The target is a STAS-like domain-containing protein from Pasteurella, and the sequence shown may be a single domain of it. Its site is built from helices and adjoining loops, and offers a hydrophobic patch, exposed backbone groups and several positively charged side chains.

Target sequence: METVKILEILGDSPMARSQAKTIAKILPHQGNIQVDFKDVQIVGQGFADQLFRVFKNEHPNVNLIPINMSEDVEFMVRHVGGI

The binder is a nanobody that starts as: QVQLVESGGGLVQPGGSLRLSCAASGSSGYFIGMGWYRQAPGKQRELVAHILGYVIPEYADSVKGRFTISRDNAKNTVYLQMNSLKPEDTAVYYCNEEVEEDYDPDSEPVKIETSWGQGTQVTVSS

Predicted structure:
Amino acid sequence: METVKILEILGDSPMARSQAKTIAKILPHQGNIQVDFKDVQIVGQGFADQLFRVFKNEHPNVNLIPINMSEDVEFMVRHVGGI
Amino acid sequence: QVQLVESGGGLVQPGGSLRLSCAASGSSGYFIGMGWYRQAPGKQRELVAHILGYVIPEYADSVKGRFTISRDNAKNTVYLQMNSLKPEDTAVYYCNEEVEEDYDPDSEPVKIETSWGQGTQVTVSS
């Protein structure tokens, strides 16, 4: 199972859709992928929507599994329908 | 306003090495990446090496194995270590930074701002 660590790639507050596109560029296009939010404080709605809705719709064989979310991150991921 | 200050260019013999640096200051917006492009006389500017986010390197095929890009996040500075230099590496090397201008979850199209340094000359000649 592959793991992508958000903190080391984008820092603790990814906000923008283009930052999610940076993550999507290095993701496999199928399979289970852990998205590790350890020490990420907050994410923006654009970031979360682009990663958990838009990318998922473009690649329906991918299963993104967010882990280690703060309360603020989990709220946003749920808000955009990612879980 | 972002300012990108390049340094480290110069004249070097084939097979030699140079290290370029680019310090960014005054950045605004949401960081996407930084990197190096080059332009030889009469040619279009081309990618050399880029770091996506803070850590993910990309390289043009022509420099893989010879050039290494790295970043010092505390200083907002990227470095390009250029080894085994060839005459075809002769060009003006430009640092760039990409950011998404202002966050807007409903924005389409996404507004990308690309900034460029003034360039540093690299000349590889016997």

All structures and outcomes here come from computation, not laboratory measurement. Numbering is sequential along each chain and follows no antibody scheme.

At the start, the nanobody's CDR1 loop lies against target Met15, Ala16, Ser18 and Gln19. CDR2 covers the hydrophobic patch of target Ile9, Leu10 and Ile26 and forms a salt bridge with target Lys25. CDR3 meets the target from Met15 to Ser18 and at Gln45. Each trial mutates the working design, the best nanobody so far, and is compared with it.

## Trial 1: F31Y and Y103E

With F31Y and Y103E, computed binding goes up, and both enter the working design. Binder residue 31 keeps its hydrogen bond to target Gln19, which it makes through its backbone. Binder Tyr103 lay against target Met15 and hydrogen-bonded to the backbone of target Gln45, whereas Glu103 finds no lasting partner in this model. The contacts do not explain the gain.

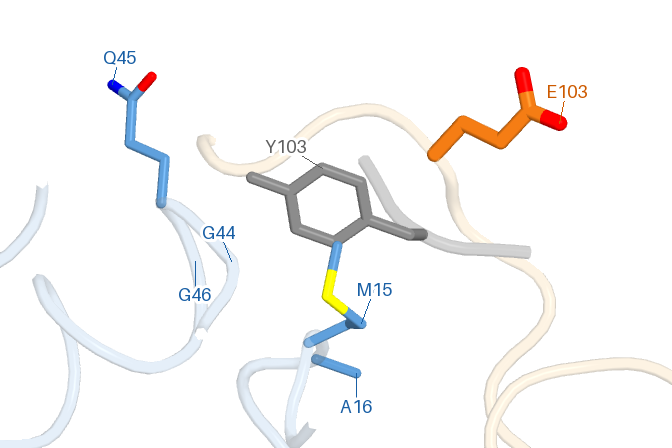
Y103E is shown near target Met15, Gln45 and Gly46, with the old side chain gray, the new one orange and target residues blue. Dashes in these pictures mark polar contacts in a single prediction; the text follows the consensus of the predictions, so the two can differ.

## Trial 2: V55L and E108Y

V55L and E108Y send computed binding up, and both are kept. In CDR2, Leu55 touches target Glu8 and Ile9 as valine did, with a longer hydrophobic side chain. In CDR3, Glu108 only grazed target Arg17 and Gln50, while Tyr108 rests against Arg17. Aromatic rings pair well with arginine's flat charged group, although either mutation could account for the gain.

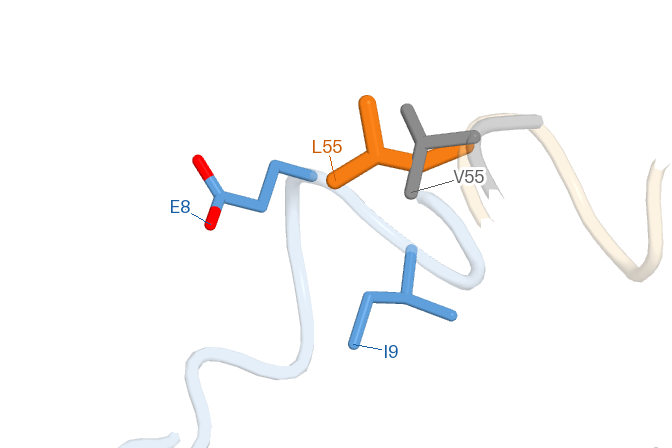
V55L is shown beside target Glu8 and Ile9.

## Trial 3: Y30E, S107N and V110E

Y30E, S107N and V110E leave computed binding about level, so the working design stands. Binder residue 30 stays against target Met15 and Ala16, and binder residue 107 loses a faint contact with target Arg17. Binder Glu110 trades valine's contact with that arginine for a salt bridge to target Lys21. A level result may conceal a gain and a loss that cancel.

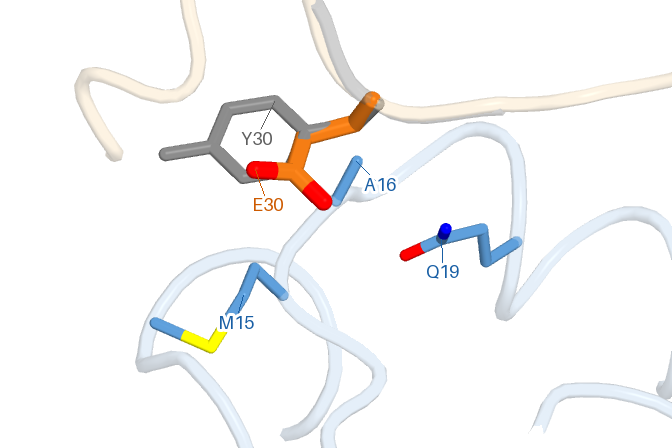
Y30E is shown with target Met15, Ala16 and Gln19.

## Trial 4: E103Y and P105D

After E103Y and P105D in CDR3, computed binding is essentially unchanged, and neither is adopted. The restored Tyr103 does not recover its original contacts. Binder Pro105 only brushes target Arg17 in the working design, and Asp105 makes no stable contact. Both positions appear to contribute little in this arrangement of the loop.

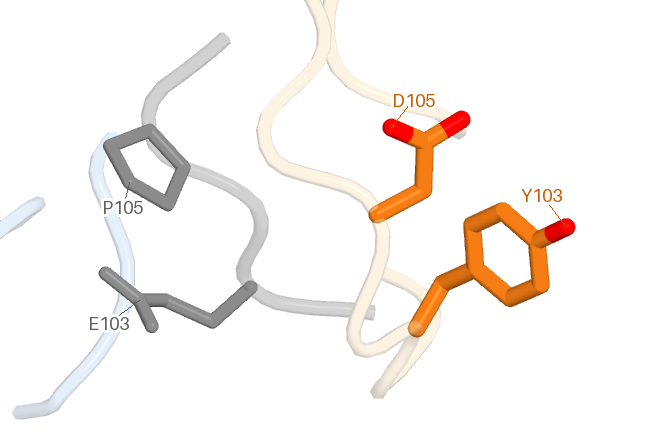
P105D and E103Y are shown with the old binder laid onto the new pose and no target residue near enough to draw.

## Trial 5: Y30E and S107N

When Y30E and S107N are made alone, computed binding goes down sharply, and they are discarded. The contacts hardly change: binder Glu30 still meets target Met15 and Ala16, and binder Asn107 skims target Arg17. A carboxylate plausibly covers that nonpolar surface less well than a ring. Trial 3 differs from this variant only by V110E, so that mutation evidently offsets the loss, probably through its salt bridge.

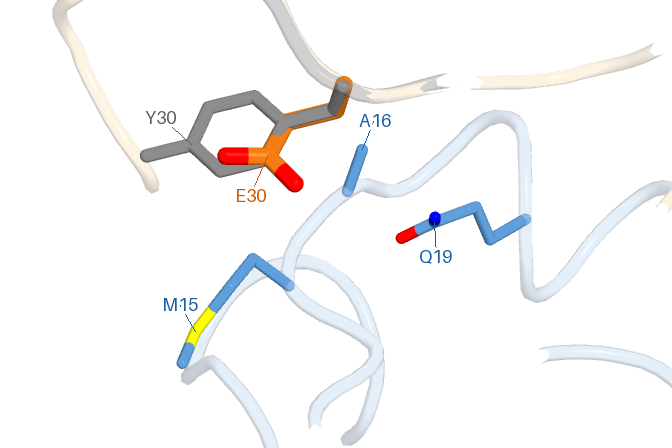
Y30E appears beside target Met15, Ala16 and Gln19.

## Trial 6: L55V and E100D

L55V with E100D brings computed binding down, and the working design stays. Binder Glu100 lay against target Ala16 and Ser18, hydrogen-bonding to both the side chain and the backbone of the serine. Aspartate, one carbon shorter, loses the backbone bond and the alanine contact. Binder Val55 keeps leucine's partners.

Elsewhere, binder Pro105 and Asp106 gain hydrogen bonds to target Arg17, while binder Tyr54 and Val110 lose contacts. The shorter reach at position 100 is a likely cause, though the return to valine may contribute.

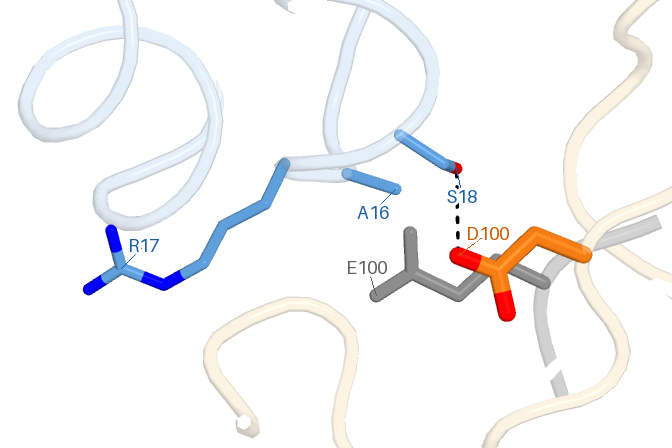
E100D is shown with target Ala16, Arg17 and Ser18.

## Trial 7: G53D, L55F and Y108H

With G53D, L55F and Y108H, computed binding goes far down, and none is kept. The variant cannot be placed reliably on the target, so only the old contacts offer clues. Binder Gly53 lies close to target Ile9, Leu10 and Thr22, where aspartate would bring bulk and charge to a largely nonpolar spot. The other mutations may disturb the packing on target Ile9 and Arg17.

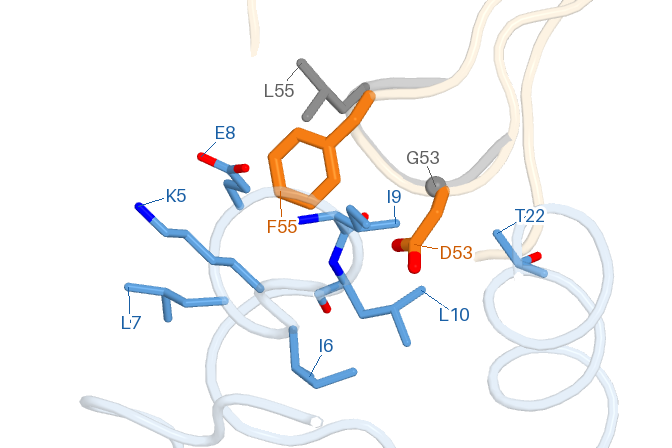
G53D and L55F are laid onto the earlier design's pose near target Glu8, Ile9, Leu10 and Thr22.

## Trial 8: G33A, V110E and I112V

G33A, V110E and I112V take computed binding up, and all three join the working design. Binder Glu110 again forms a salt bridge with target Lys21, replacing valine's contact with target Arg17. Binder residue 33 has no lasting contact before or after, and binder residue 112 remains at the fringe of target Ser18. Given trials 3 and 5, the charge pair is the likeliest source of the gain, though the other mutations may help shape the loops.

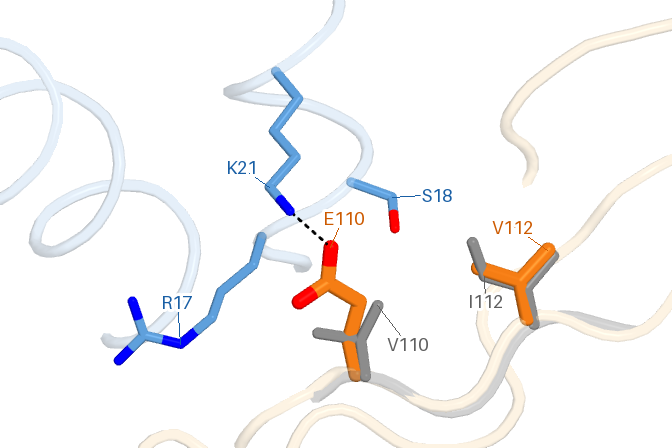
V110E and I112V are shown with target Arg17, Ser18 and Lys21.

## Trial 9: E58F, E100P and Y108S

Following E58F, E100P and Y108S, computed binding goes down steeply, and the variant is set aside. No dependable complex emerges. Phenylalanine cannot replace the salt bridge from binder Glu58 to target Lys25, proline lacks the carboxylate that held target Ser18, and serine has no ring to lay against target Arg17. Any of these losses could matter.

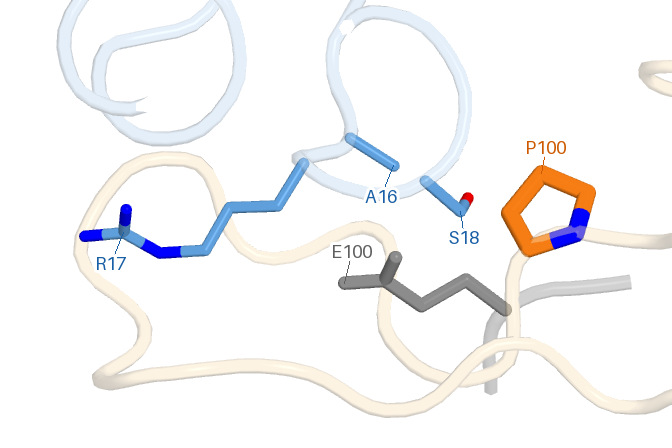
E100P is shown near target Ala16, Arg17 and Ser18.

## Trial 10: Y54E and E110L

Y54E and E110L drive computed binding far down and are dropped. The binding geometry becomes uncertain. In the working design, binder Tyr54 covers target Ile9, Leu10 and Gly11 and shares a backbone-to-backbone hydrogen bond with Ile9. Glutamate would put a charge on this hydrophobic patch, while leucine at binder position 110 cannot form the bridge to target Lys21. Both changes probably hurt.

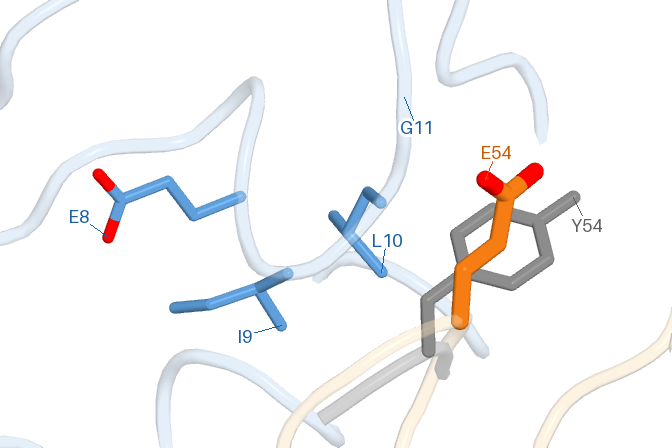
Y54E is shown with target Glu8, Ile9, Leu10 and Gly11.

## Trial 11: E100Y and E103S

Under E100Y and E103S, computed binding goes down heavily, and neither is retained. The model finds no convincing placement. Tyrosine is probably too bulky to reproduce the hydrogen bonds from binder Glu100 to target Ser18. By now the working design's Glu103 also engages the target, touching Met15 and hydrogen-bonding to the backbone of Gly46, and serine may be too short to do the same.

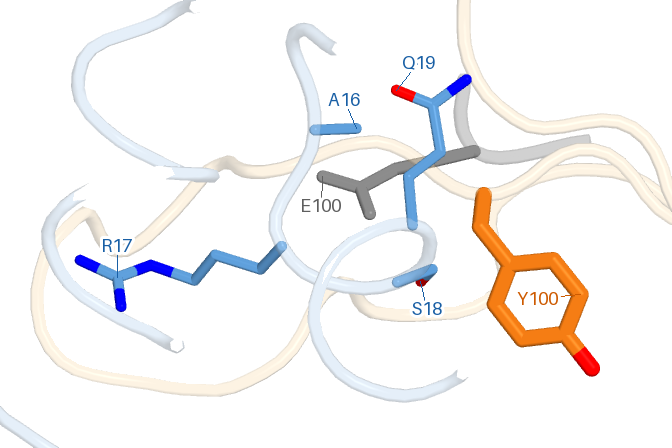
E100Y is laid onto the earlier design's pose beside target Ala16, Arg17, Ser18 and Gln19.

## Trial 12: Y30F, L55T and E103V

With Y30F, L55T and E103V, computed binding holds roughly steady, and the working design is unchanged. Binder Phe30 keeps target Met15 but loses target Ala16. Binder Val103 touches both, giving up the bond to target Gly46. Binder Thr55 exchanges leucine's packing for a hydrogen bond to the backbone of target Glu8. These positions seem able to trade one modest contact for another.

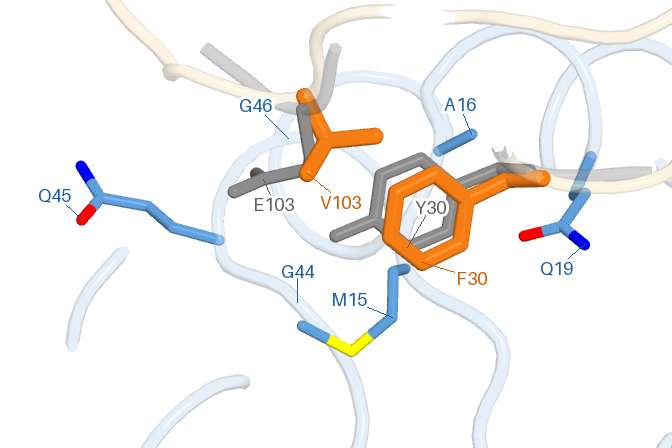
E103V and Y30F are shown with target Met15, Ala16, Gln19 and Gly46.

## Trial 13: Y54F, L55Y and E110K

Y54F, L55Y and E110K push computed binding down by a wide margin and are not carried forward. With no trustworthy structure, the cause must be inferred. Binder Lys110 would face target Lys21, turning attraction into repulsion. A large ring at binder position 55 may also crowd target Glu8 and Ile9, and the cost of removing the hydroxyl from binder Tyr54 cannot be separated out.

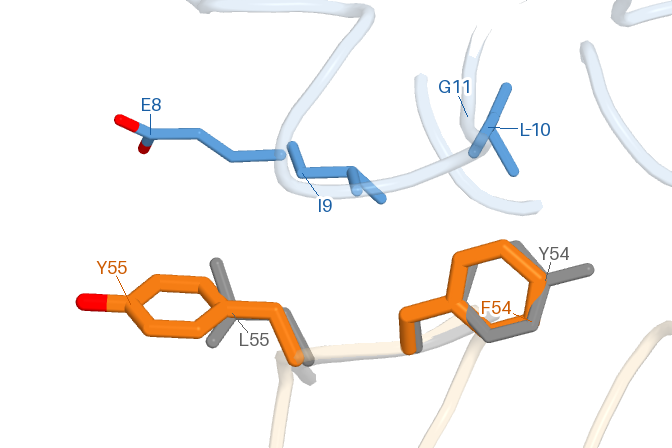
Y54F and L55Y are shown beside target Glu8, Ile9, Leu10 and Gly11.

## Trial 14: Y31P and Y54F

When Y31P accompanies Y54F, computed binding goes down sharply, and the pair is rejected. Binder Phe54 preserves the tyrosine's contacts with target Ile9, Leu10 and Gly11. Binder Pro31, however, loses the backbone hydrogen bond to target Gln19 and scarcely reaches it. Proline has no amide hydrogen and restricts the loop's shape, making it the likelier cause, though Y54F is not tested alone.

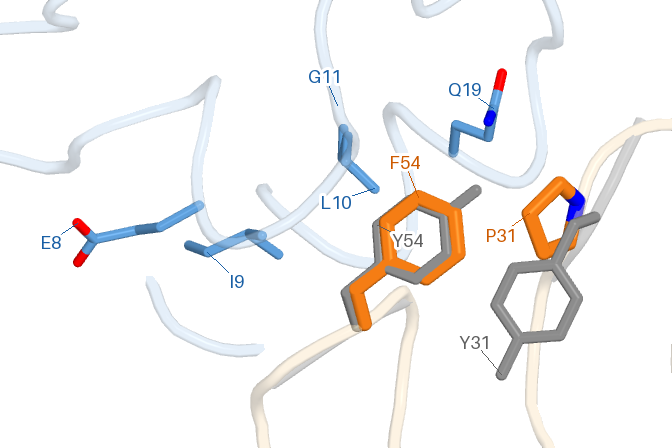
Y54F and Y31P are shown with target Ile9, Leu10, Gly11 and Gln19.

## Trial 15: Y54V, L55E and E100W

Y54V, L55E and E100W send computed binding far down, leaving the working design in place. The complex is too uncertain to give new contacts. Binder Val54 would cover less of the hydrophobic patch, binder Glu55 would bring a like charge near target Glu8, and binder Trp100 has no carboxylate for target Ser18. Each is a plausible liability.

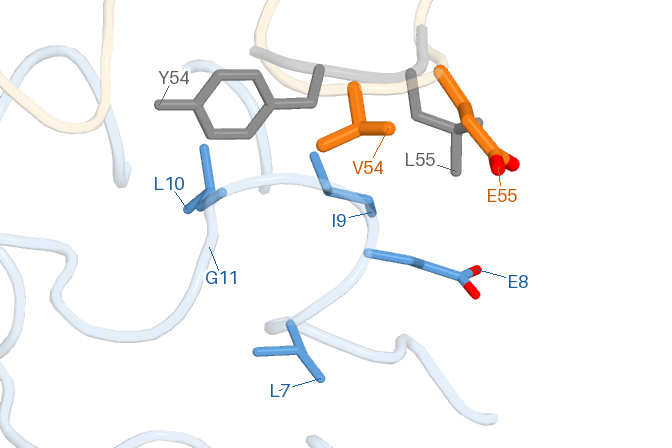
Y54V and L55E are laid onto the earlier design's pose near target Glu8, Ile9, Leu10 and Gly11.

## Trial 16: Y31F and E100D

After Y31F and E100D, computed binding goes down greatly, and neither is kept. Binder Phe31 retains its backbone bond to target Gln19. As in trial 6, binder Asp100 loses target Ala16 and the backbone of target Ser18. Nearby contacts shift, with CDR1 gaining packing on target Gln19 and binder Tyr54 leaving target Gly11. The repeated pattern suggests that glutamate's length helps seat the whole interface, although the lost hydroxyl at position 31 may also count.

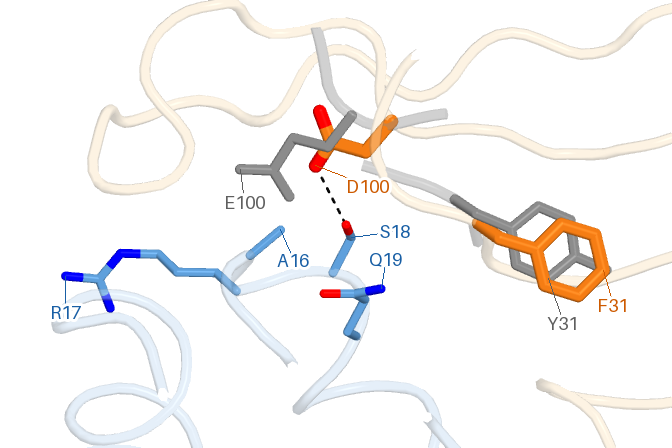
E100D and Y31F are shown with target Ala16, Arg17, Ser18 and Gln19.

## Trial 17: L52N, E100S and S107M

With L52N, E100S and S107M, computed binding goes down steeply, and the mutations are discarded. No reliable binding mode is found. Asparagine would put a polar group where binder Leu52 rests on target Thr22, and binder Ser100 is probably too short to hold target Ser18 as glutamate does. Binder Ser107 had no persistent contact to lose.

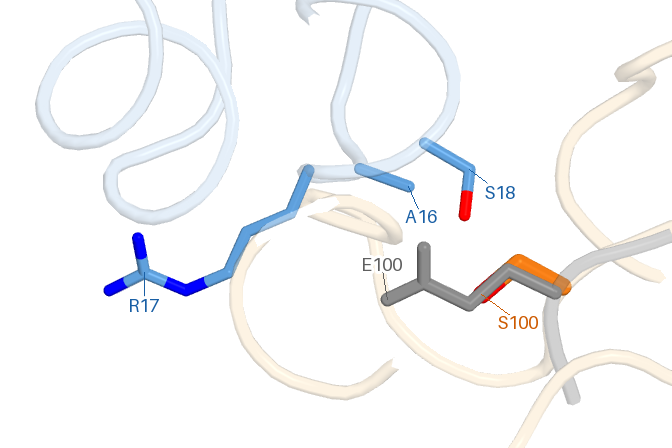
E100S is laid onto the earlier design's pose beside target Ala16, Arg17 and Ser18.

## The resulting design

The best design overall comes from trial 8 and carries F31Y, G33A, V55L, Y103E, E108Y, V110E and I112V. Its computed binding is far above that of the starting nanobody, and its interface is predicted with confidence.

Final sequence: QVQLVESGGGLVQPGGSLRLSCAASGSSGYYIAMGWYRQAPGKQRELVAHILGYLIPEYADSVKGRFTISRDNAKNTVYLQMNSLKPEDTAVYYCNEEVEEDEDPDSYPEKVETSWGQGTQVTVSS

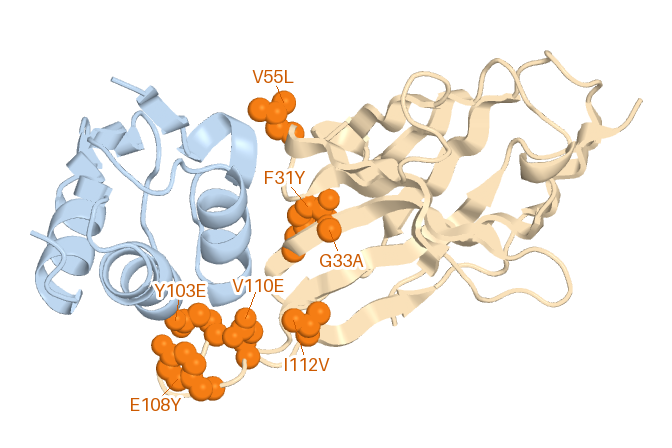
The whole final complex is shown with the target pale blue, the binder pale orange and the side chains that differ from the start as orange spheres.

## What the target wants from a binder

The predictions favor glutamate at binder position 100, long enough to reach both the side chain and the backbone of target Ser18. Every variant that replaces it loses computed binding, though always alongside other mutations. They also favor acidic side chains opposite the target's lysines, with binder Glu110 facing Lys21 and binder Glu58 facing Lys25. The first pairing has the more direct support.

Around these polar contacts, the favored designs cover the target's hydrophobic patch with binder Tyr54, Leu55 and Ile56, with Leu52 alongside. They place rings at binder position 30, against target Met15, and at position 108, against target Arg17. They also keep the backbone of binder residue 31 bonded to target Gln19. Binder position 103 appears fairly tolerant, and position 55 accepts threonine in one combination.

The predictions argue against acidic residues at binder positions 30 and 53 to 55, large rings at 55, proline at 31, leucine or lysine at 110, and any shorter or bulkier substitute at 100. Because these mutations come in combinations, each warning is an inference from the contacts and their chemistry.